The target is 2-haloacrylate reductase from Calidithermus terrae; the sequence shown may be one domain of it. The binder is a minibinder of 68 residues. Every structure and binding outcome described here comes from a model, not from a measurement, and whether any of these designs really binds is unknown.

Target sequence: MLVQAAGGALGTATVQVARALGLRVVATASSEAKLELARRLGAEVTLLGSRPDLLEAVREATGGHGVDVLVEVVGGAGFAQSLQMLAYRGRLLVVGSASRELAQMQPVSLMKRNQSVMGVWLTPFLADPQALQEATAFLSPLLASGAVRPVVGKVFALENAAEAFAYVTGRHSSGKVVLTP

Starting design: HVDLKKYVLLVPVVDAPEFTHMGLTAIVPKKDAKASAKFLKKVFEEFKKENGVSGSLYLVDENGIFKL

The two are predicted to dock like this:
Amino acid sequence: MLVQAAGGALGTATVQVARALGLRVVATASSEAKLELARRLGAEVTLLGSRPDLLEAVREATGGHGVDVLVEVVGGAGFAQSLQMLAYRGRLLVVGSASRELAQMQPVSLMKRNQSVMGVWLTPFLADPQALQEATAFLSPLLASGAVRPVVGKVFALENAAEAFAYVTGRHSSGKVVLTP
Amino acid sequence: HVDLKKYVLLVPVVDAPEFTHMGLTAIVPKKDAKASAKFLKKVFEEFKKENGVSGSLYLVDENGIFKL
């Protein structure tokens, strides 16, 4: 499994869940500090997302097989490269587009290796009681056992919420940002 | 780790793909939930206006997840 932005709130949770499921995790992030965090959370391989040989590095890390599940949160021009990282019958999950650029793909490129691209969006799930119940039932034992723990990157006083919003959208934020009174 | 018998979570959720990775949560005592939610909603409205996005503030307590 490959996780982009592995040092963020979503990425740190995803690495831990994947580890708890027994998956091998390749993590990418924008800084060495975030790569070290992902390693501590159980990522087997960590790679700087800006490296020019990223595709070759991912292929080597997977023994030439490629990635079976890729969590894509960046979008933009790098999306085509993410598709090239997929294994036979690999799945790319579109969870975000942090680059703010539209990604482009040729759908027929998926046919040669029987691959899939799937969308994931939180808001419809929040309006779906059954989906919430299933997700809660899956996550609850992992949280209770400590196999998955929220990673708190920074804590702000509630009165400084505007500063917290600016911080969490910055490139240097890691983990979850928490506001307390 | 949070005791939802004593505290609530206030979670701003942005409905834009460029912010789906945003992880920000307020943990506040139940007695302060209404005032804290009103304040955070105001700050969140300004954030949404500044960034040209939509989204909702959610409350999480022992009974579930609620859109504010």
């Amino acid at each position: 499994m490959l996780v982009q932005a592995a040092g963020g709130a979503l990425g740190t949770a995803t690495v831990q869940v994947a580890r708890a499921l027994g998956l091998r995790v390749v993590a990418t992030a924008s800084s060495e500090a975030k790569l070290e965090l992902a390693r501590r959370l159980g990522a087997e391989v960590t790679l700087l997302g800006s490296r020019p040989d990223l595709l070759e590095a991912v292929r080597e890390a997977t023994g030439g097989h490629g990635v079976d599940v890729l969590v894509e949160v960046v979008g933009g021009a790098g999306f085509a490269q993410s598709l090239q990282m997929l294994a036979y019958r690999g799945r790319l999950l579109v969870v975000g587009s942090a680059s703010r650029e539209l990604a482009q793909m040729q759908p027929v490129s998926l046919m040669k290796r029987n691959q899939s691209v799937m969308g994931v969006w939180l808001t419809p799930f929040l309006a779906d009681p059954q989906a919430l119940q299933e997700a809660t039932a899956f996550l609850s034992p992992l949280l209770a056992s400590g196999a998955v723990r929220p990673v708190v990157g920074k804590v702000f006083a509630l009165e400084n919420a505007a500063e917290a919003f600016a911080y969490v959208t910055g490139r240097h934020s890691s983990g979850k940002v928490v506001l307390t009174p | 780790h949070v005791d939802l018998k004593k505290y609530v979570l206030l979670v701003p959720v942005v409905d834009a793909p460029e912010f789906t990775h945003m992880g920000l949560t307020a943990i506040v005592p139940k007695k302060d939930a209404k005032a804290s939610a009103k304040f955070l909603k105001k700050v969140f409205e300004e954030f949404k206006k500044e960034n040209g996005v939509s989204g909702s503030l959610y409350l999480v307590d022992e009974n579930g997840i609620f859109k504010l």

In the starting model, the binder sits on the target in three ways. Its second strand, around Leu24 to Pro29, runs beside the target strand containing Val177 and Leu179, and the two share backbone hydrogen bonds. Its first helix places Leu40, Val43, Phe44 and Phe47 against the target's Phe165. The loop between the binder's first two strands follows the target from Val95 to Arg100 and reaches Trp121 and Thr123. Farther along the binder, Tyr58 and Ile65 pack on the target's Leu126.

Each trial below tests two changes on the working design, the best one so far. Try to answer each question before reading on.

## Trial 1: positions 23 and 27

What do lysine in place of Gly23 and valine in place of Ile27 do to binding? Gly23, in the loop, shares a backbone hydrogen bond with the target's Val177. Ile27, in the second strand, packs on Val178 and bonds through its backbone to Leu179.

Prediction: nothing notable; binding holds steady, and the working design stays as it was. Both backbone bonds survive. Lys23 adds contact with the target's Ala9, while the shorter Val27 gives up Val178. The small gain and small loss may roughly cancel.

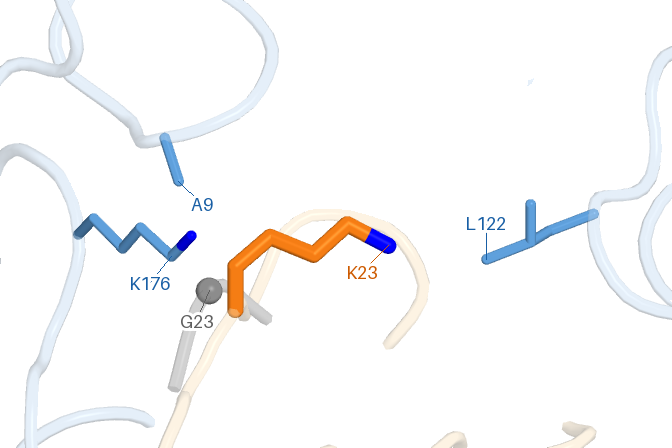
Lysine in place of Gly23, with the old side chain in gray, the new one in orange, and the target's Ala9, Leu122 and Lys176 in blue. Only one of the repeated predictions is pictured each time, with dashes for its possible hydrogen bonds; the text follows the consensus of the predictions, so the two can differ.

## Trial 2: positions 25 and 36

Predict the direction in which leucine in place of Thr25 and glutamate in place of Ser36 shift affinity for the target. Thr25 hydrogen-bonds to the target's Lys176, packs against it, and pairs through its backbone with Val177 and Leu179. Ser36, on the first helix, only grazes Leu158.

Prediction: neither direction; affinity is likely unchanged, and neither change is kept. Leu25 loses the side-chain hydrogen bond but keeps the packing on Lys176 and the backbone pairing. Glu36 rests more fully on Leu158. The retained contacts probably account for the steady result.

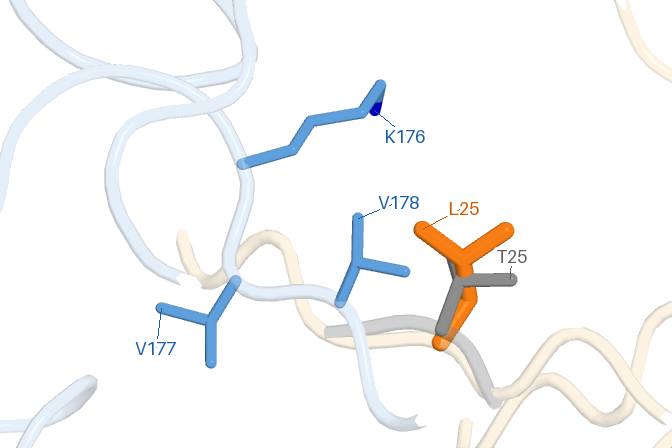
Leucine in place of Thr25, near the target's Lys176, Val177 and Val178.

## Trial 3: positions 21 and 45

Is this binder improved by glycine in place of His21 and aspartate in place of Glu45? His21, in the loop, makes only slight contact with the target's Ala9, Leu10 and Ala98. Glu45, on the helix, has no steady contact with the target.

Prediction: it appears so, by a plain margin, and both changes join the working design. Gly21 still grazes Ala9 and Leu10, and Asp45 touches nothing on the target. Nearby, Thr20 gains packing on Val95, while Leu24 and Thr25 each lose a packing contact. These mixed shifts don't explain the gain, and the trial can't say which change matters.

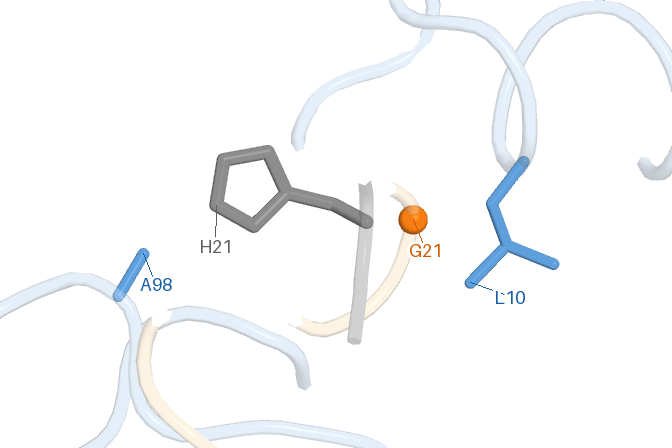
Glycine in place of His21, near the target's Leu10 and Ala98.

## Trial 4: positions 25 and 40

How is the thermodynamic favourability of binding affected by alanine in place of Thr25 and tryptophan in place of Leu40? Thr25 holds Lys176 with its side chain and Val177 and Leu179 with its backbone. Leu40, on the helix, packs on the target's Phe165.

Prediction: it goes down, by a large margin, so the working design stands. The binder settles in a different pose, in which Ala25 has no steady target contact and Trp40 spreads over Leu158, Phe165 and Leu179. Tryptophan's bulk may push the helix out of place, though the alanine could share the blame.

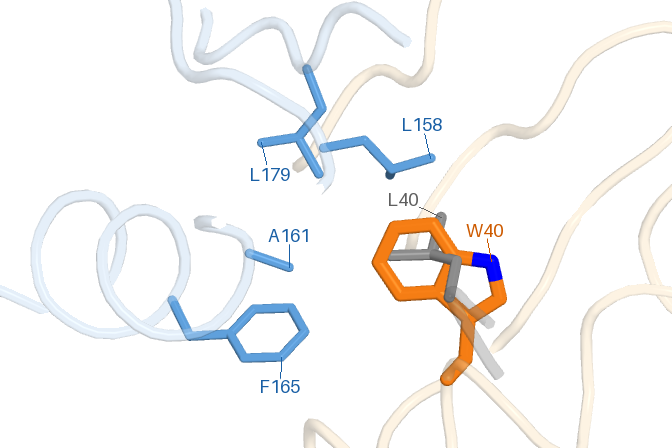
Tryptophan in place of Leu40, near the target's Leu158, Ala161, Phe165 and Leu179.

## Trial 5: positions 15 and 23

Evaluate how threonine in place of Asp15 and aspartate in place of Gly23 affect this binder compared with the working design. Asp15, in the loop, hydrogen-bonds to the target's Thr123. Gly23 contributes its backbone bond to Val177.

Prediction: it probably underperforms the working design, by a plain margin, and the changes are dropped. Asp23 gains a salt bridge with Lys176 and keeps the backbone bond, but Thr15 only packs on Thr123. The lost hydrogen bond may cost more than the new salt bridge returns.

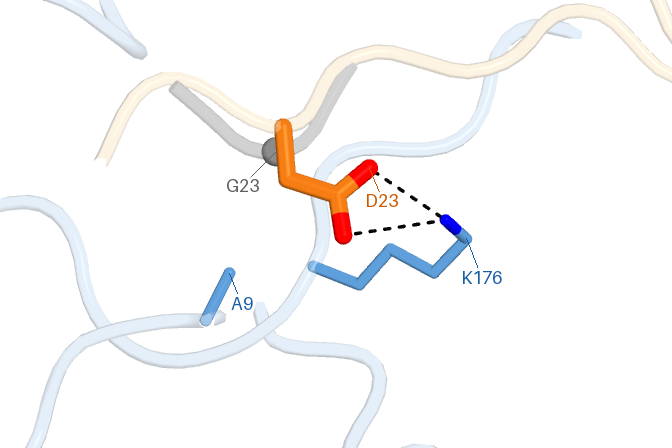
Aspartate in place of Gly23, near the target's Ala9 and Lys176.

## Trial 6: positions 17 and 18

Are glutamate in place of Pro17 and methionine in place of Glu18 deleterious to binding of the target? Pro17 packs on the target's Gly96, Ser97 and Trp121 and shares a backbone hydrogen bond with Ser97. Glu18 packs on Arg100.

Prediction: no, they are neutral, and the working design does not change. Both new residues keep the contacts of the old ones. Glu18 makes no salt bridge with Arg100 in the model, which may be why losing its charge costs little.

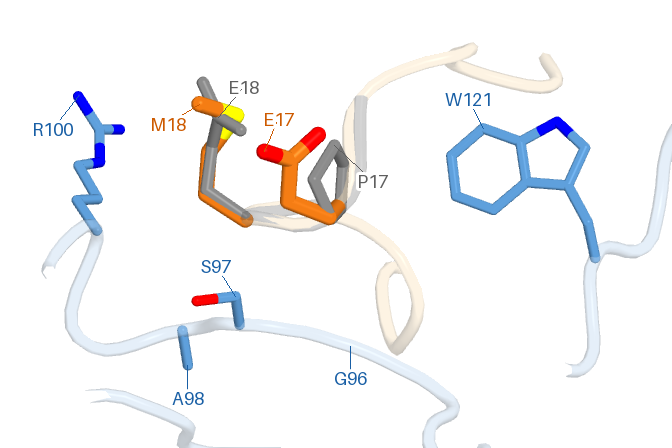
Glutamate in place of Pro17 and methionine in place of Glu18, near the target's Gly96, Ser97, Ala98, Arg100 and Trp121.

## Trial 7: positions 7 and 34

What do isoleucine in place of Tyr7 and glutamate in place of Lys34 do to binding? Tyr7 is in the binder's first strand and Lys34 in its first helix. Neither has a steady contact with the target.

Prediction: they strengthen binding, by a large margin, and both are carried forward. The new residues don't touch the target either, so the contacts give no reason. Any benefit may come from within the binder itself, and the two changes can't be separated.

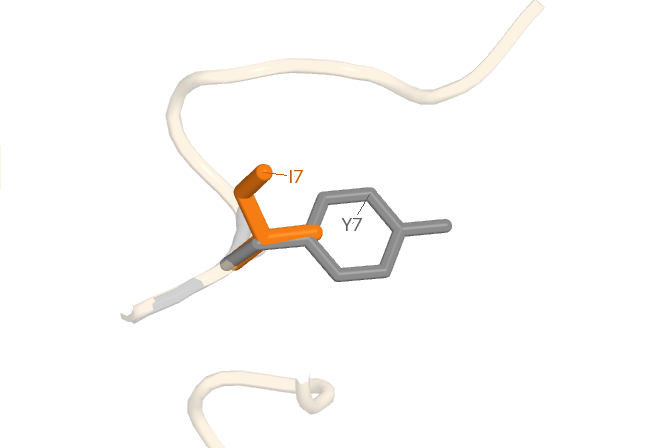
Isoleucine in place of Tyr7, with no target residue close enough to be drawn.

## Trial 8: positions 16 and 25

Predict the direction in which leucine in place of Ala16 and methionine in place of Thr25 shift affinity for the target. Ala16, in the loop, just reaches Trp121. Thr25 has its hydrogen bond and packing on Lys176, plus the backbone pairing with Val177 and Leu179.

Prediction: downward; affinity likely drops a long way, and the working design remains. The binder takes up a different pose. Leu16 packs on Trp121, but Met25 now lies on Leu122 and Leu126, far from its former partners. Losing the strand pairing is a likely cost, whichever change brings on the shift.

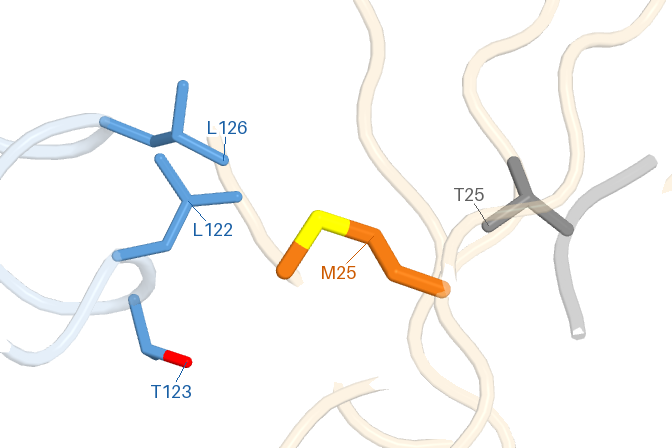
Methionine in place of Thr25, with the old binder laid onto the new pose, near the target's Leu122, Thr123 and Leu126.

## Trial 9: positions 26 and 43

Is this binder improved by lysine in place of Ala26 and tryptophan in place of Val43? Ala26, in the second strand, packs on the target's Leu179. Val43, on the helix, packs on Ala161, Ala162 and Phe165.

Prediction: it appears not; binding worsens greatly, and neither change is kept. The model no longer finds a placement it can trust, so there are no new contacts to interpret. A likely reason is size: both replacements are much larger than the residues they replace at close-packed positions.

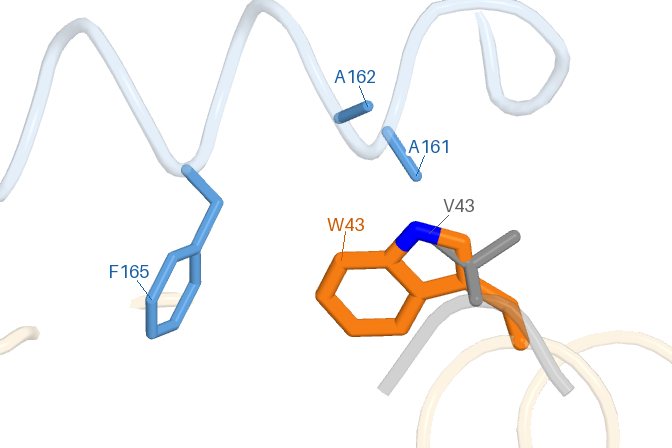
Tryptophan in place of Val43, near the target's Ala161, Ala162 and Phe165.

## Trial 10: positions 26 and 44

How is the thermodynamic favourability of binding affected by aspartate in place of Ala26 and tyrosine in place of Phe44? Ala26 packs on Leu179, and Phe44, on the helix, packs on Phe165.

Prediction: it goes down, again by a large margin, and the working design is retained. Tyr44 still packs on Phe165, but Asp26 meets Pro181 instead of Leu179. Elsewhere, Asp15 loses its hydrogen bond to Thr123, and Pro17 its backbone bond to Ser97. A charge beside greasy Leu179 is a plausible cause, though tyrosine's part is unknown.

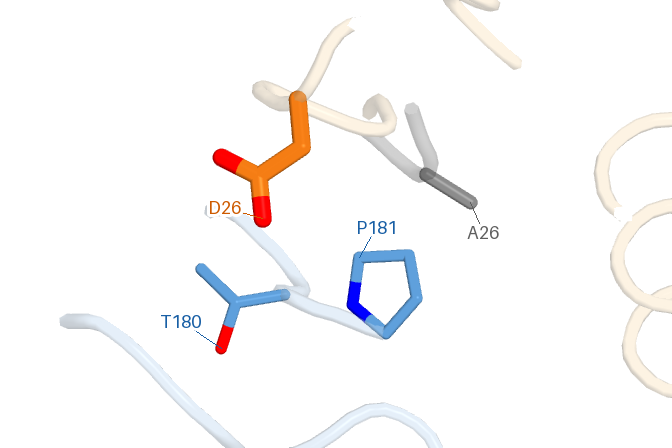
Aspartate in place of Ala26, with the old binder laid onto the new pose, near the target's Thr180 and Pro181.

## Trial 11: positions 27 and 58

Evaluate how threonine in place of Ile27 and isoleucine in place of Tyr58 affect this binder compared with the working design. Ile27 packs on Val178 and bonds through its backbone to Leu179. Tyr58, in the third strand, packs on Leu126.

Prediction: it probably underperforms the working design by a wide margin, and the changes are set aside. Thr27 keeps the backbone bond but loses Val178, a loss that valine also showed in Trial 1 without harm. Ile58 barely reaches Thr123, so the missing contact between Tyr58 and Leu126 may matter more.

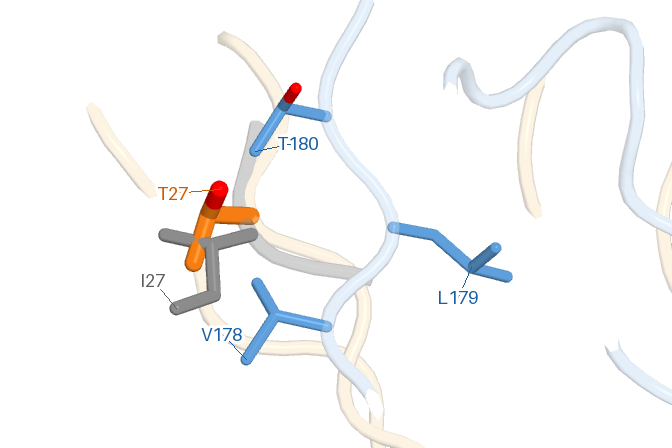
Threonine in place of Ile27, near the target's Val178, Leu179 and Thr180.

## Trial 12: positions 18 and 26

Are aspartate in place of Glu18 and valine in place of Ala26 deleterious to binding of the target? Glu18 packs on Arg100, and Ala26 packs on Leu179.

Prediction: yes, deleterious, and strongly so; the working design holds its place. Asp18 even gains a salt bridge with Arg100, and Val26 still packs on Leu179. The one listed loss is Met22's packing on Phe165, which seems too little to explain so large a drop.

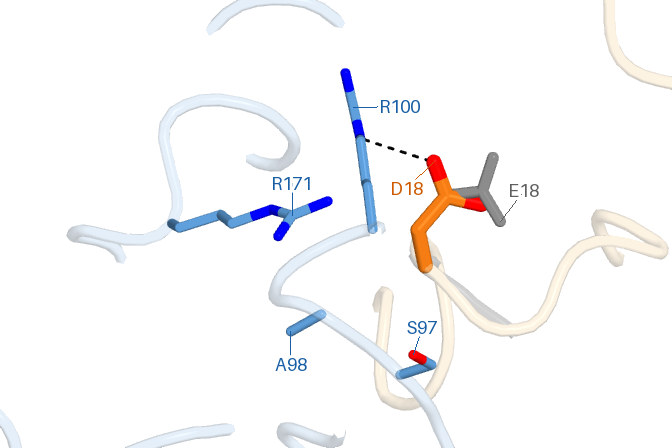
Aspartate in place of Glu18, near the target's Ser97, Ala98, Arg100 and Arg171.

## Trial 13: positions 15 and 25

What do tryptophan in place of Asp15 and serine in place of Thr25 do to binding? Asp15 hydrogen-bonds to Thr123 and packs on it. Thr25 does the same with Lys176, alongside its backbone pairing.

Prediction: they weaken binding, by a plain margin, and are not adopted. Trp15 packs on Thr123 without the hydrogen bond. Ser25 keeps the backbone pairing but loses both contacts with Lys176. Those combined losses probably explain the drop.

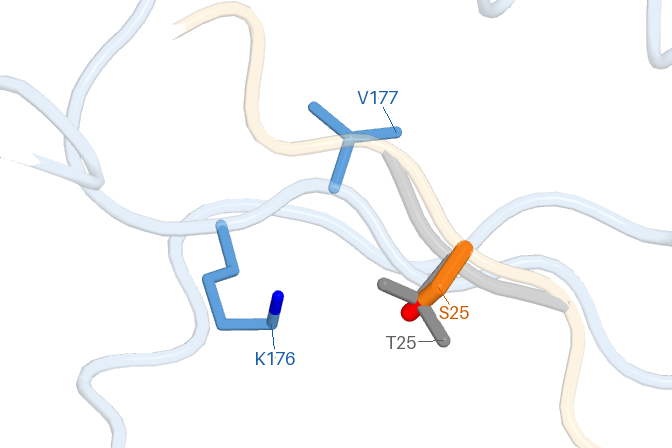
Serine in place of Thr25, near the target's Lys176 and Val177.

## Trial 14: positions 13 and 26

Predict the direction in which leucine in place of Val13 and proline in place of Ala26 shift affinity for the target. Val13, in the first strand, packs on the target's Leu122. Ala26 packs on Leu179.

Prediction: downward; affinity likely drops by a plain margin, and the working design is kept. Both new residues hold the old contacts, but the surroundings shift: Asp15 loses its hydrogen bond to Thr123, and Met22 and Leu40 lose Phe165. Proline's rigid ring may disturb the strand, though leucine could contribute.

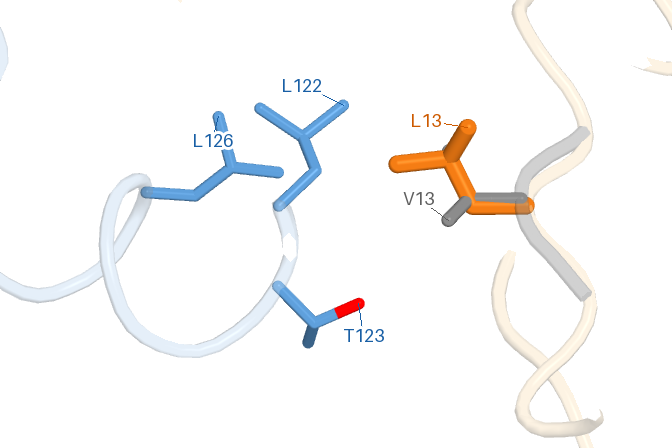
Leucine in place of Val13, near the target's Leu122, Thr123 and Leu126.

## Trial 15: positions 7 and 60

Is this binder improved by phenylalanine in place of Ile7 and isoleucine in place of Val60? Ile7, in the first strand, and Val60, in the third, have no steady contact with the target.

Prediction: it appears not; binding worsens greatly, and the working design survives. The new residues don't touch the target either, so the contacts leave the result unexplained. An effect inside the binder is possible.

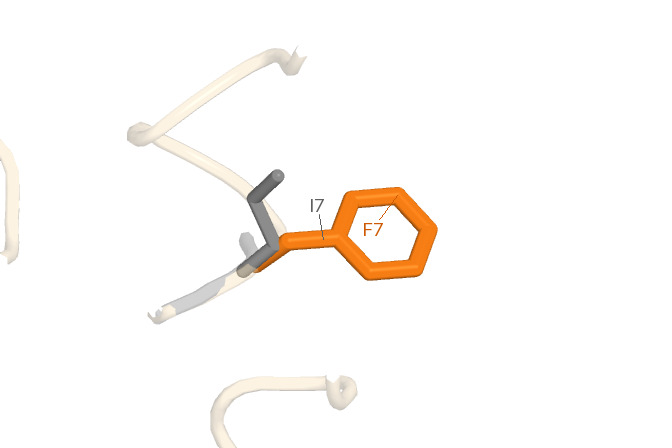
Phenylalanine in place of Ile7, with no target residue close enough to be drawn.

## The best design

The overall best is the design from Trial 7. It differs from the start by Ile7, Gly21, Glu34 and Asp45, and its predicted binding is far better.

Final design: HVDLKKIVLLVPVVDAPEFTGMGLTAIVPKKDAEASAKFLKKVFDEFKKENGVSGSLYLVDENGIFKL

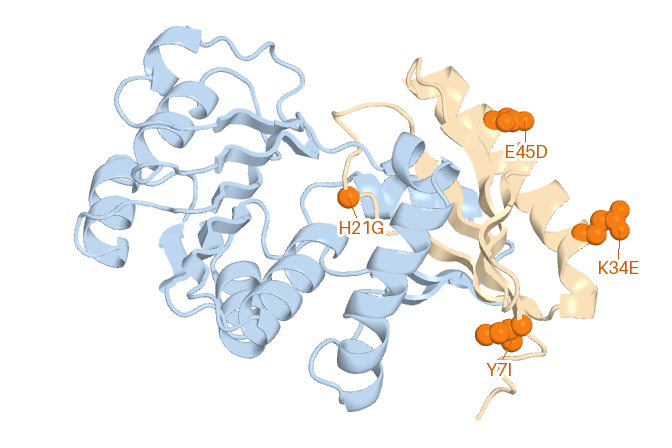
The whole final complex, with the target in pale blue, the binder in pale orange, and the side chains that differ from the start as orange spheres.

## What this target wants from a binder

The predictions favor a binder strand that pairs with the target's Val177 and Leu179. At position 25, threonine or leucine looks acceptable, while alanine, serine and methionine all appear in weaker designs. Ala26 looks best left alone: lysine, aspartate, valine and proline all accompany losses, though always beside a second change.

Phe165 calls for greasy side chains of fitting size from the helix, as Leu40, Val43, Phe44 and Phe47 provide. Tryptophan at 40 or 43 is a risk, though neither was tested alone. Near Leu126, Tyr58 seems worth keeping.

In the loop, Asp15 and its hydrogen bond to Thr123 deserve protection, since both replacements accompany weaker predictions. Positions 17 and 18 tolerate glutamate and methionine together. New salt bridges, to Lys176 or Arg100, did not rescue the designs that gained them.

Finally, look beyond the interface. Isoleucine at position 7 is favored over tyrosine and phenylalanine in paired tests, even though it never touches the target.